# Reading a minibinder interface on haloacid dehalogenase type II

The surface this binder covers on haloacid dehalogenase type II, from an unclassified Candidatus Rokubacteria organism, is a patchwork of helices and loops. It offers a tryptophan, several prolines, charged side chains and stretches of exposed backbone. A 74-residue minibinder lays two helices across it.

Target sequence: MVDPRATACFNEQTASQTRVTPFIVSFDVYGTLVDVRGGSRDAFAAILRAVGAPQLDVLEFWEHWEAANIRRYWQPYRPYREICRASLEETFHHFGLRGDPDLIRHYFDAFPRFRRFDDVDETLDHLSGRVRLALVSNIDDDLLAVTELGRRFDVLCTAERARGYKPDGTLFRFLLRHGEADRTRLLHCGQSQRTDMVGAKPLGITVAWINRRGLALASDVPKPDHEFRDLRPLPGLLRARPD

Starting binder sequence: MSESEKEILRRLAIKKFLKSTVFMFKYLKKQLEVIAEYVNAGMLSPEEFKANLDHFIKNVKNTLEDIEDFKKEI

All structures and changes in binding described here are computed, not measured. Each mutant is built on the baseline, the best design so far, and compared with it. Mutations are always in the binder, and every residue mentioned with a number above 66 belongs to the target.

## 1. Tyr38→Phe

Problem: What does Tyr38→Phe, in helix 1, do to predicted affinity for the target?

Solution: It raises predicted affinity greatly. Tyr38 rests against the target's Gln75, while Phe38 also reaches Arg71 and Arg72. Without its hydroxyl, the ring may settle more easily along the nonpolar stems of these side chains. This mutant becomes the baseline.

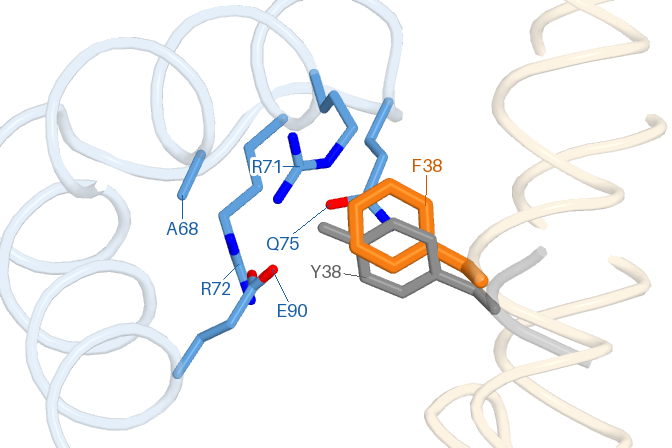
Tyr38→Phe beside target Arg71, Arg72 and Gln75, with the old side chain gray, the new one orange and target residues blue. In every panel, a dashed line is a polar contact in that particular model; the text goes by what most predictions agree on, which may be fewer bonds.

## 2. His55→Met

Problem: Does His55→Met, in helix 2, weaken or strengthen predicted binding?

Solution: It weakens predicted binding. His55 lies against target Gln75 and Pro76 and hydrogen-bonds to Asp168. Methionine touches all of these, and Trp74 too, but loses that bond, while binder Gln31 loses its bond to the Trp74 backbone. Extra packing apparently cannot replace the polar contacts, so His55 stays.

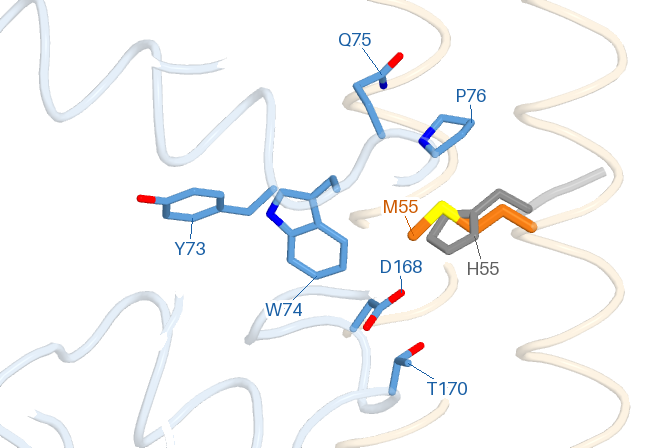
His55→Met among target Trp74, Gln75, Pro76 and Asp168.

## 3. Val34→Gln + Phe38→Asn

Problem: After Val34→Gln + Phe38→Asn, both in helix 1, does predicted binding go down?

Solution: Yes, predicted binding falls sharply. In the baseline, Val34 covers target Arg71 and Trp74, and Phe38 covers Arg71, Arg72 and Gln75. The mutant cannot be placed reliably on the target and is dropped. Two polar amides probably spoil a nonpolar patch, though their effects cannot be separated.

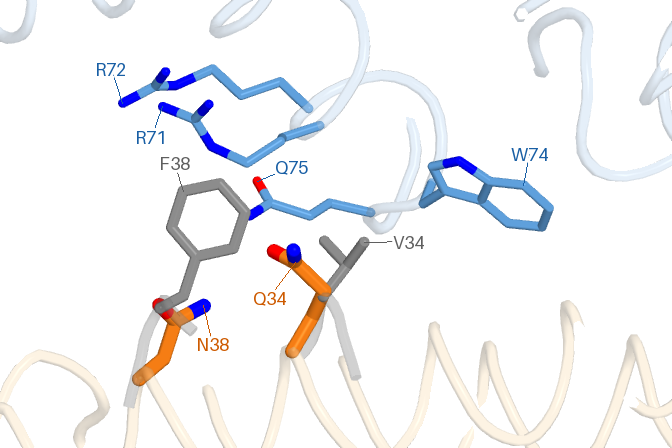
Val34→Gln + Phe38→Asn near target Arg71, Arg72, Trp74 and Gln75.

## 4. Glu37→Asp

Problem: What does Glu37→Asp, in helix 1, do to modelled affinity?

Solution: It leaves modelled affinity about unchanged. Glu37 forms a salt bridge with target Arg71, whereas the shorter aspartate makes no lasting contact. The bridge therefore seems to contribute little, as is common for ion pairs open to water. The baseline keeps Glu37.

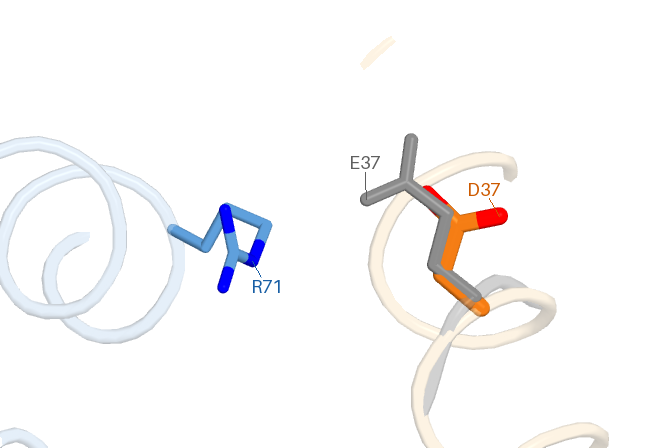
Glu37→Asp beside target Arg71.

## 5. Gln31→Leu

Problem: Does Gln31→Leu, in helix 1, weaken or strengthen computed binding?

Solution: Computed binding weakens. Leucine still leans on target Trp74 but cannot hydrogen-bond to its backbone as glutamine does. Elsewhere, binder Tyr27, Asn52 and His55 gain hydrogen bonds, while Ser20 loses one and both Ser20 and Tyr27 leave target Pro202. The cost may come from the missing amide or this wider shift. Gln31 stays.

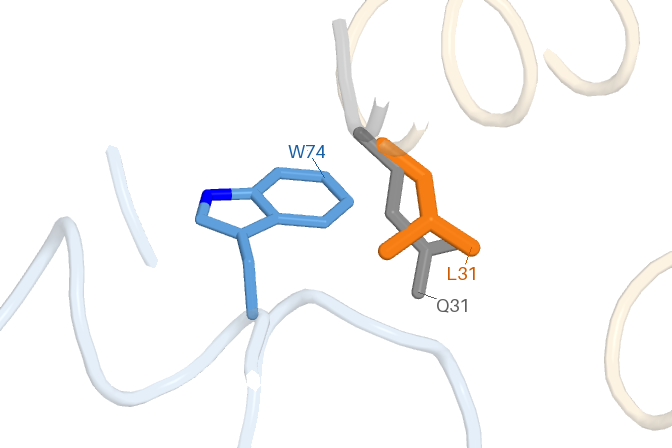
Gln31→Leu beside target Trp74.

## 6. Asn59→Arg

Problem: After Asn59→Arg, in helix 2, is binding expected to drop?

Solution: Yes, it is expected to drop. Asn59 only grazes target Asp168 and Thr170. Arginine reaches Trp74 and Asp168 and hydrogen-bonds to the Asp168 backbone. These added contacts do not explain the loss, and the baseline keeps Asn59.

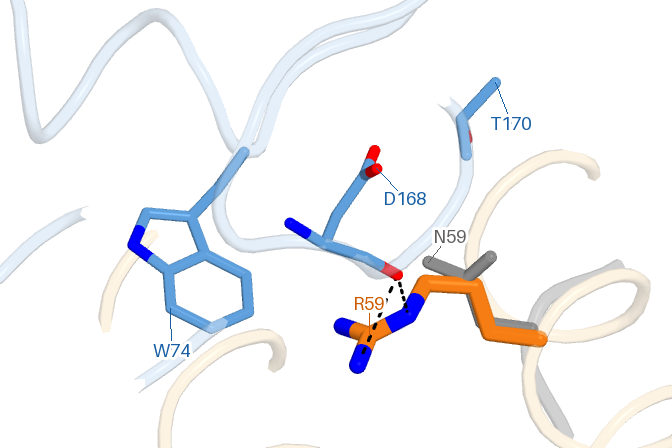
Asn59→Arg near target Trp74, Asp168 and Thr170.

## 7. Asp66→Pro

Problem: What does Asp66→Pro, in helix 2, do to predicted affinity?

Solution: It lowers predicted affinity. The salt bridge to target Arg173 disappears, and proline makes no stable contact in its place. Binder Lys16 also lets go of Gly204, and Ser20 switches its backbone partner from Lys201 to Pro202. Proline lacks the amide hydrogen a helix relies on, so distortion may add to the cost. Asp66 stays.

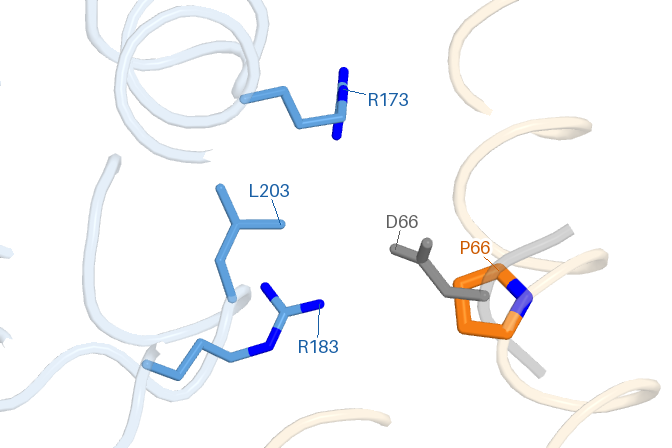
Asp66→Pro near target Arg173, Arg183 and Leu203.

## 8. Asn59→Asp + Asp66→Gln

Problem: Does Asn59→Asp + Asp66→Gln, both in helix 2, weaken or strengthen modelled binding?

Solution: It weakens modelled binding severely, leaving no trustworthy arrangement of the complex. The pair removes the charge that meets target Arg173 and adds a negative charge near target Asp168. Lost attraction and new repulsion are both plausible, but neither is isolated. The baseline stands.

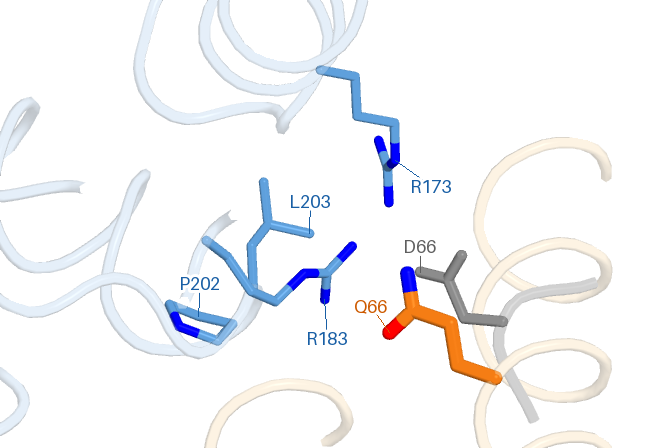
The Asp66→Gln mutation near target Arg173, Arg183, Pro202 and Leu203.

## 9. Phe23→Leu

Problem: After Phe23→Leu, in helix 1, does predicted binding go down?

Solution: No, predicted binding goes up instead. Both side chains sit against target Lys201, Pro202 and Pro222. Elsewhere, binder Lys26 gains a hydrogen bond to the Asp220 backbone and Asn59 gains one to Asp168, while Ser20's bond to Lys201 and Glu37's salt bridge are lost. The smaller leucine may let the helices seat differently. This mutant becomes the baseline.

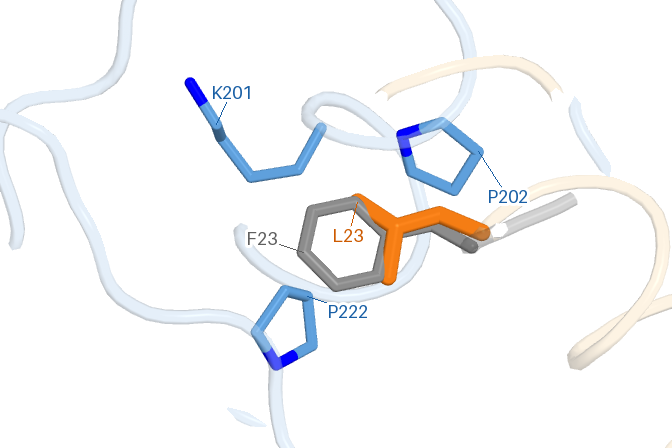
Phe23→Leu against target Lys201, Pro202 and Pro222.

## 10. Thr21→Ile

Problem: What does Thr21→Ile, in helix 1, do to computed affinity?

Solution: Computed affinity stays about level. Thr21 merely brushes target Pro202, and isoleucine finds no regular partner, suggesting a peripheral position. Neighbouring Ser20 trades its contact with Pro202 for a hydrogen bond to the Gly204 backbone. Thr21 is retained.

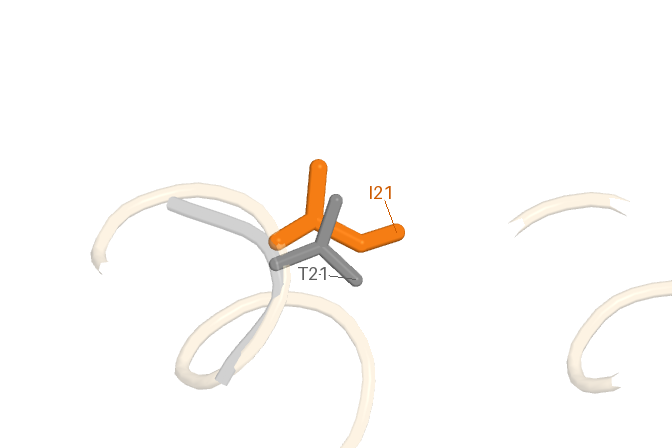
Thr21→Ile, with no target residue near enough to be drawn.

## 11. Lys26→Glu

Problem: Does Lys26→Glu, in helix 1, weaken or strengthen predicted binding?

Solution: It weakens predicted binding. Glutamate cannot donate lysine's hydrogen bond to the target's Asp220 backbone, and its charge may be repelled by that aspartate. Binder Tyr27 also loses hold of Asp220 and Pro222, and Asn59 loses its bond to Asp168. Lys26 stays.

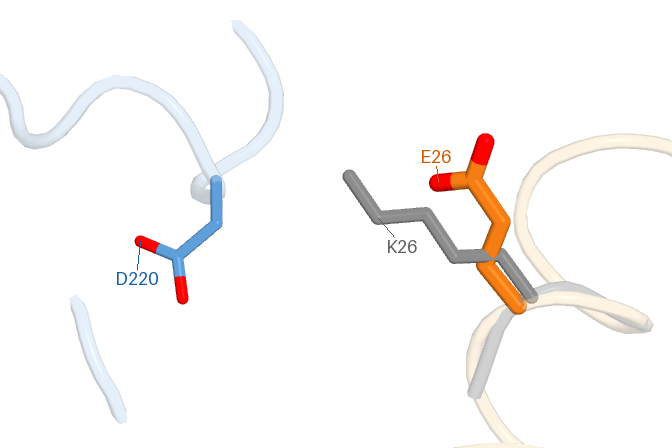
Lys26→Glu beside target Asp220.

## 12. His55→Ile

Problem: After His55→Ile, in helix 2, does modelled binding fall?

Solution: Yes, modelled binding falls a long way. Isoleucine keeps only target Pro76, giving up Gln75 and the hydrogen bond to Asp168. A new salt bridge from binder Asp66 to Arg183 does not compensate. Methionine also lacks the bond but retains the packing and suffers less, suggesting that both matter. His55 stays.

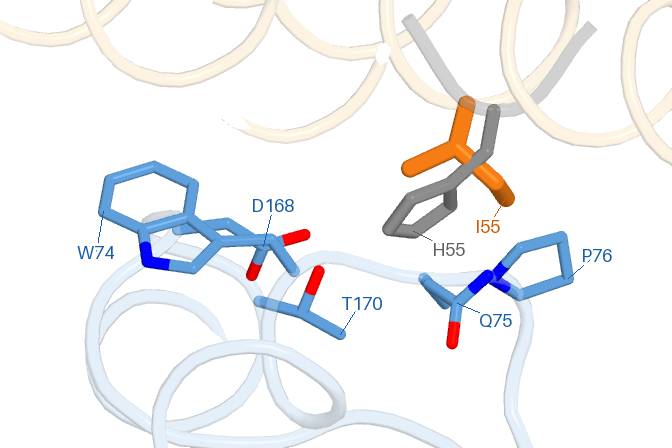
His55→Ile among target Trp74, Gln75, Pro76 and Asp168.

## 13. Val34→Met

Problem: What does Val34→Met, in helix 1, do to predicted affinity?

Solution: It lowers predicted affinity. Either residue touches target Trp74, but with methionine the binder's Lys30 leaves that ring and sits near the like-charged Arg194. Gln31 loses its bond to the Trp74 backbone, and Phe38 loses Arg72. The longer side chain probably crowds its neighbours. Val34 is retained.

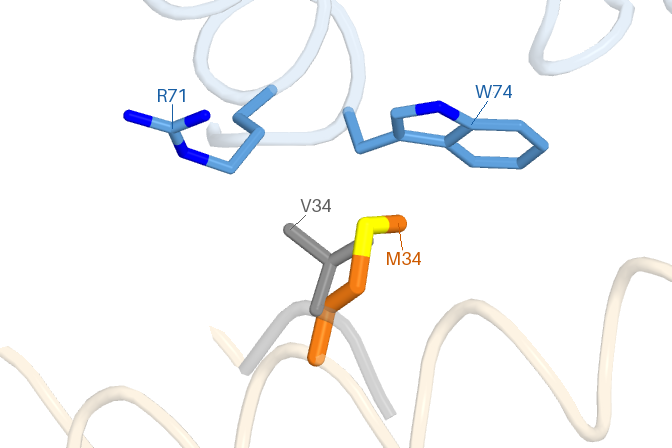
Val34→Met beside target Arg71 and Trp74.

## 14. Met24→Gln + Tyr27→Arg

Problem: Does Met24→Gln + Tyr27→Arg, both in helix 1, weaken or strengthen computed binding?

Solution: It strengthens computed binding. Met24 lies against target Pro202 and Leu203. Gln24 stays on Pro202 and hydrogen-bonds to its backbone and to Arg173.

Tyr27 touches target Trp74, Val198, Pro202 and Pro222 and bonds to the Asp220 backbone. Arg27 gives up Pro222 and Asp220, adds Asp168, and hydrogen-bonds to the backbones of Pro167, Val198 and Gly199. Arginine can suit such a site because its stem packs while its tip donates bonds to carbonyl oxygens.

The new bonds seem to outweigh Arg27's closeness to positive Arg173, along with the loss of Ser20's contact with Pro202 and Lys26's bond to Asp220. Neither mutation can be credited alone, and both enter the baseline.

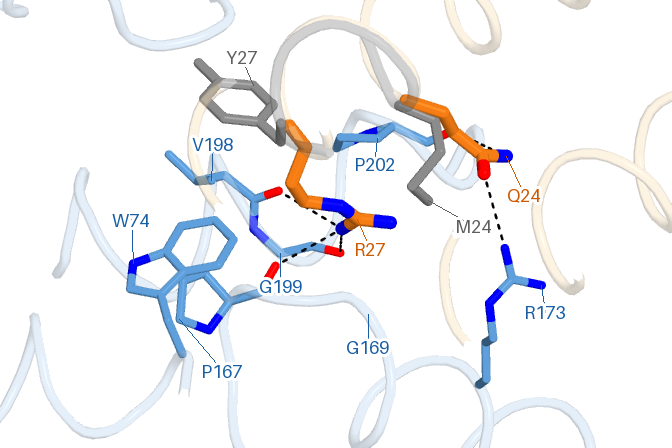
Met24→Gln + Tyr27→Arg among target Trp74, Pro167, Arg173, Val198, Gly199 and Pro202.

## 15. Ser20→Thr

Problem: After Ser20→Thr, in helix 1, does predicted binding go down?

Solution: No, predicted binding stays about level. Both residues only skim target Lys201, Pro202 and Gly204, so the extra methyl group appears to find little to do. The baseline keeps Ser20.

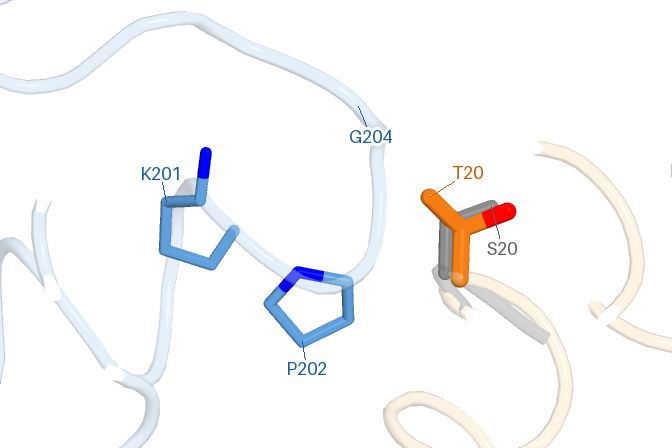
Ser20→Thr near target Lys201, Pro202 and Gly204.

## 16. Leu44→Ser

Problem: What does Leu44→Ser, in the loop between the helices, do to modelled affinity?

Solution: It leaves modelled affinity much the same. Leucine makes only glancing contact with target Gln75, and serine makes none that persists, so there is probably little to lose. Leu44 stays.

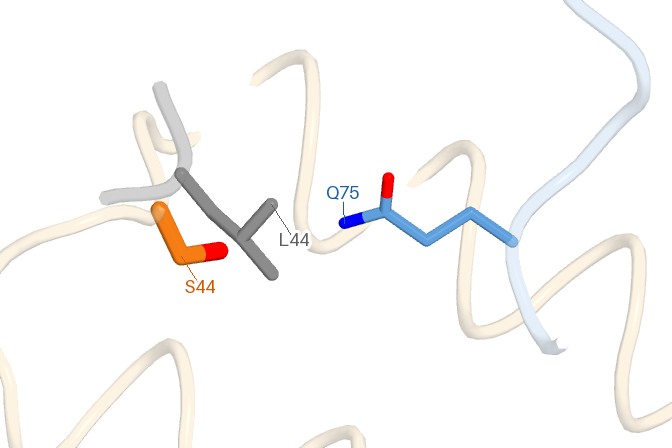
Leu44→Ser near target Gln75.

## 17. Ala51→Val

Problem: Does Ala51→Val, in helix 2, weaken or strengthen predicted binding?

Solution: Neither, as predicted binding holds roughly steady. Valine rests on target Pro76, which alanine hardly reaches. Binder Asn52 and His55 already cover that proline, so further packing may add little. Ala51 is retained.

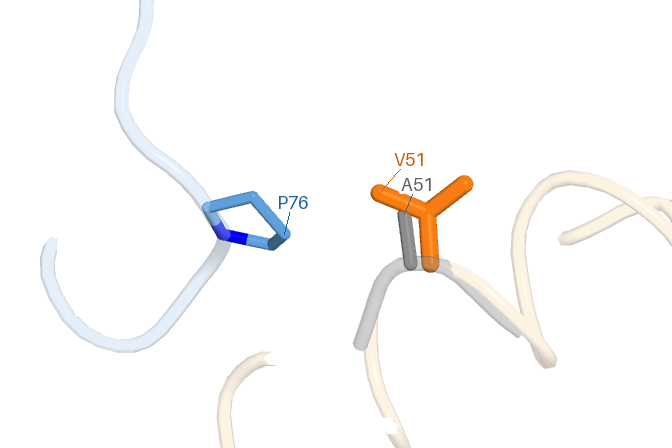
Ala51→Val beside target Pro76.

## 18. Leu23→Gln

Problem: After Leu23→Gln, in helix 1, does computed binding decline?

Solution: No, computed binding stays about the same. Glutamine loses target Lys201 but still lies against Pro202 and Pro222. Since leucine outperforms phenylalanine and glutamine matches leucine, moderate size may matter more here than hydrophobicity. Leu23 stays.

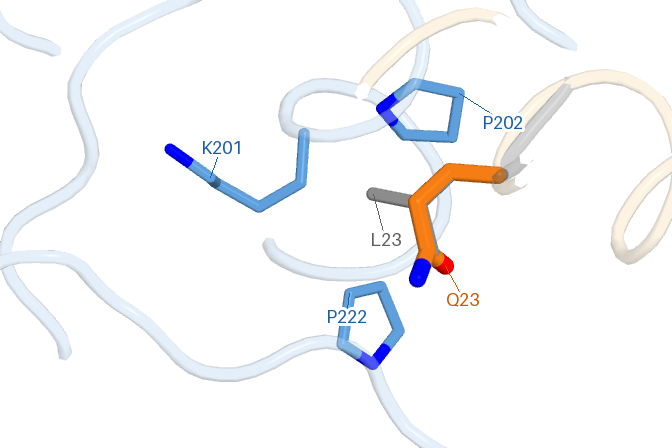
Leu23→Gln near target Lys201, Pro202 and Pro222.

## What this target wants from a binder

The best design is mutant 14, which carries Phe23→Leu + Met24→Gln + Tyr27→Arg + Tyr38→Phe. It is predicted to bind far better than the start, and its interface is modelled with confidence.

Final binder sequence: MSESEKEILRRLAIKKFLKSTVLQFKRLKKQLEVIAEFVNAGMLSPEEFKANLDHFIKNVKNTLEDIEDFKKEI

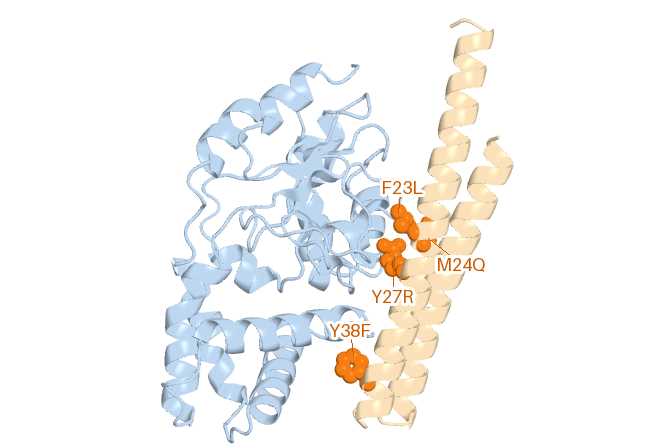
The whole final complex, with the target pale blue, the binder pale orange and side chains that differ from the start as orange spheres.

On helix 1, the predictions favor a nonpolar patch over the target's Arg71, Arg72, Trp74 and Gln75, made of phenylalanine at binder position 38 and compact valine at 34. Beside Trp74, they prefer glutamine to leucine at 31, although its hydrogen bond is absent from the final model. Position 23 suits a medium-sized side chain against Pro202 and Pro222. Glutamine at 24 and arginine at 27 are favored as a pair, supplying hydrogen bonds to the target's exposed backbone.

On helix 2, the predictions favor histidine at 55, which combines packing with a bond to target Asp168. They also favor asparagine at 59 near that same aspartate, and aspartate at 66 opposite target Arg173.

They argue against longer side chains at 34 and 59, nonpolar replacements at 31 and 55, negative charge at 26 and proline at 66. Making 34 and 38 polar together, or moving the acid from 66 to 59, carries a large predicted cost. Positions 20, 21, 37, 44 and 51 tolerate the mutations tried, with no clear predicted gain.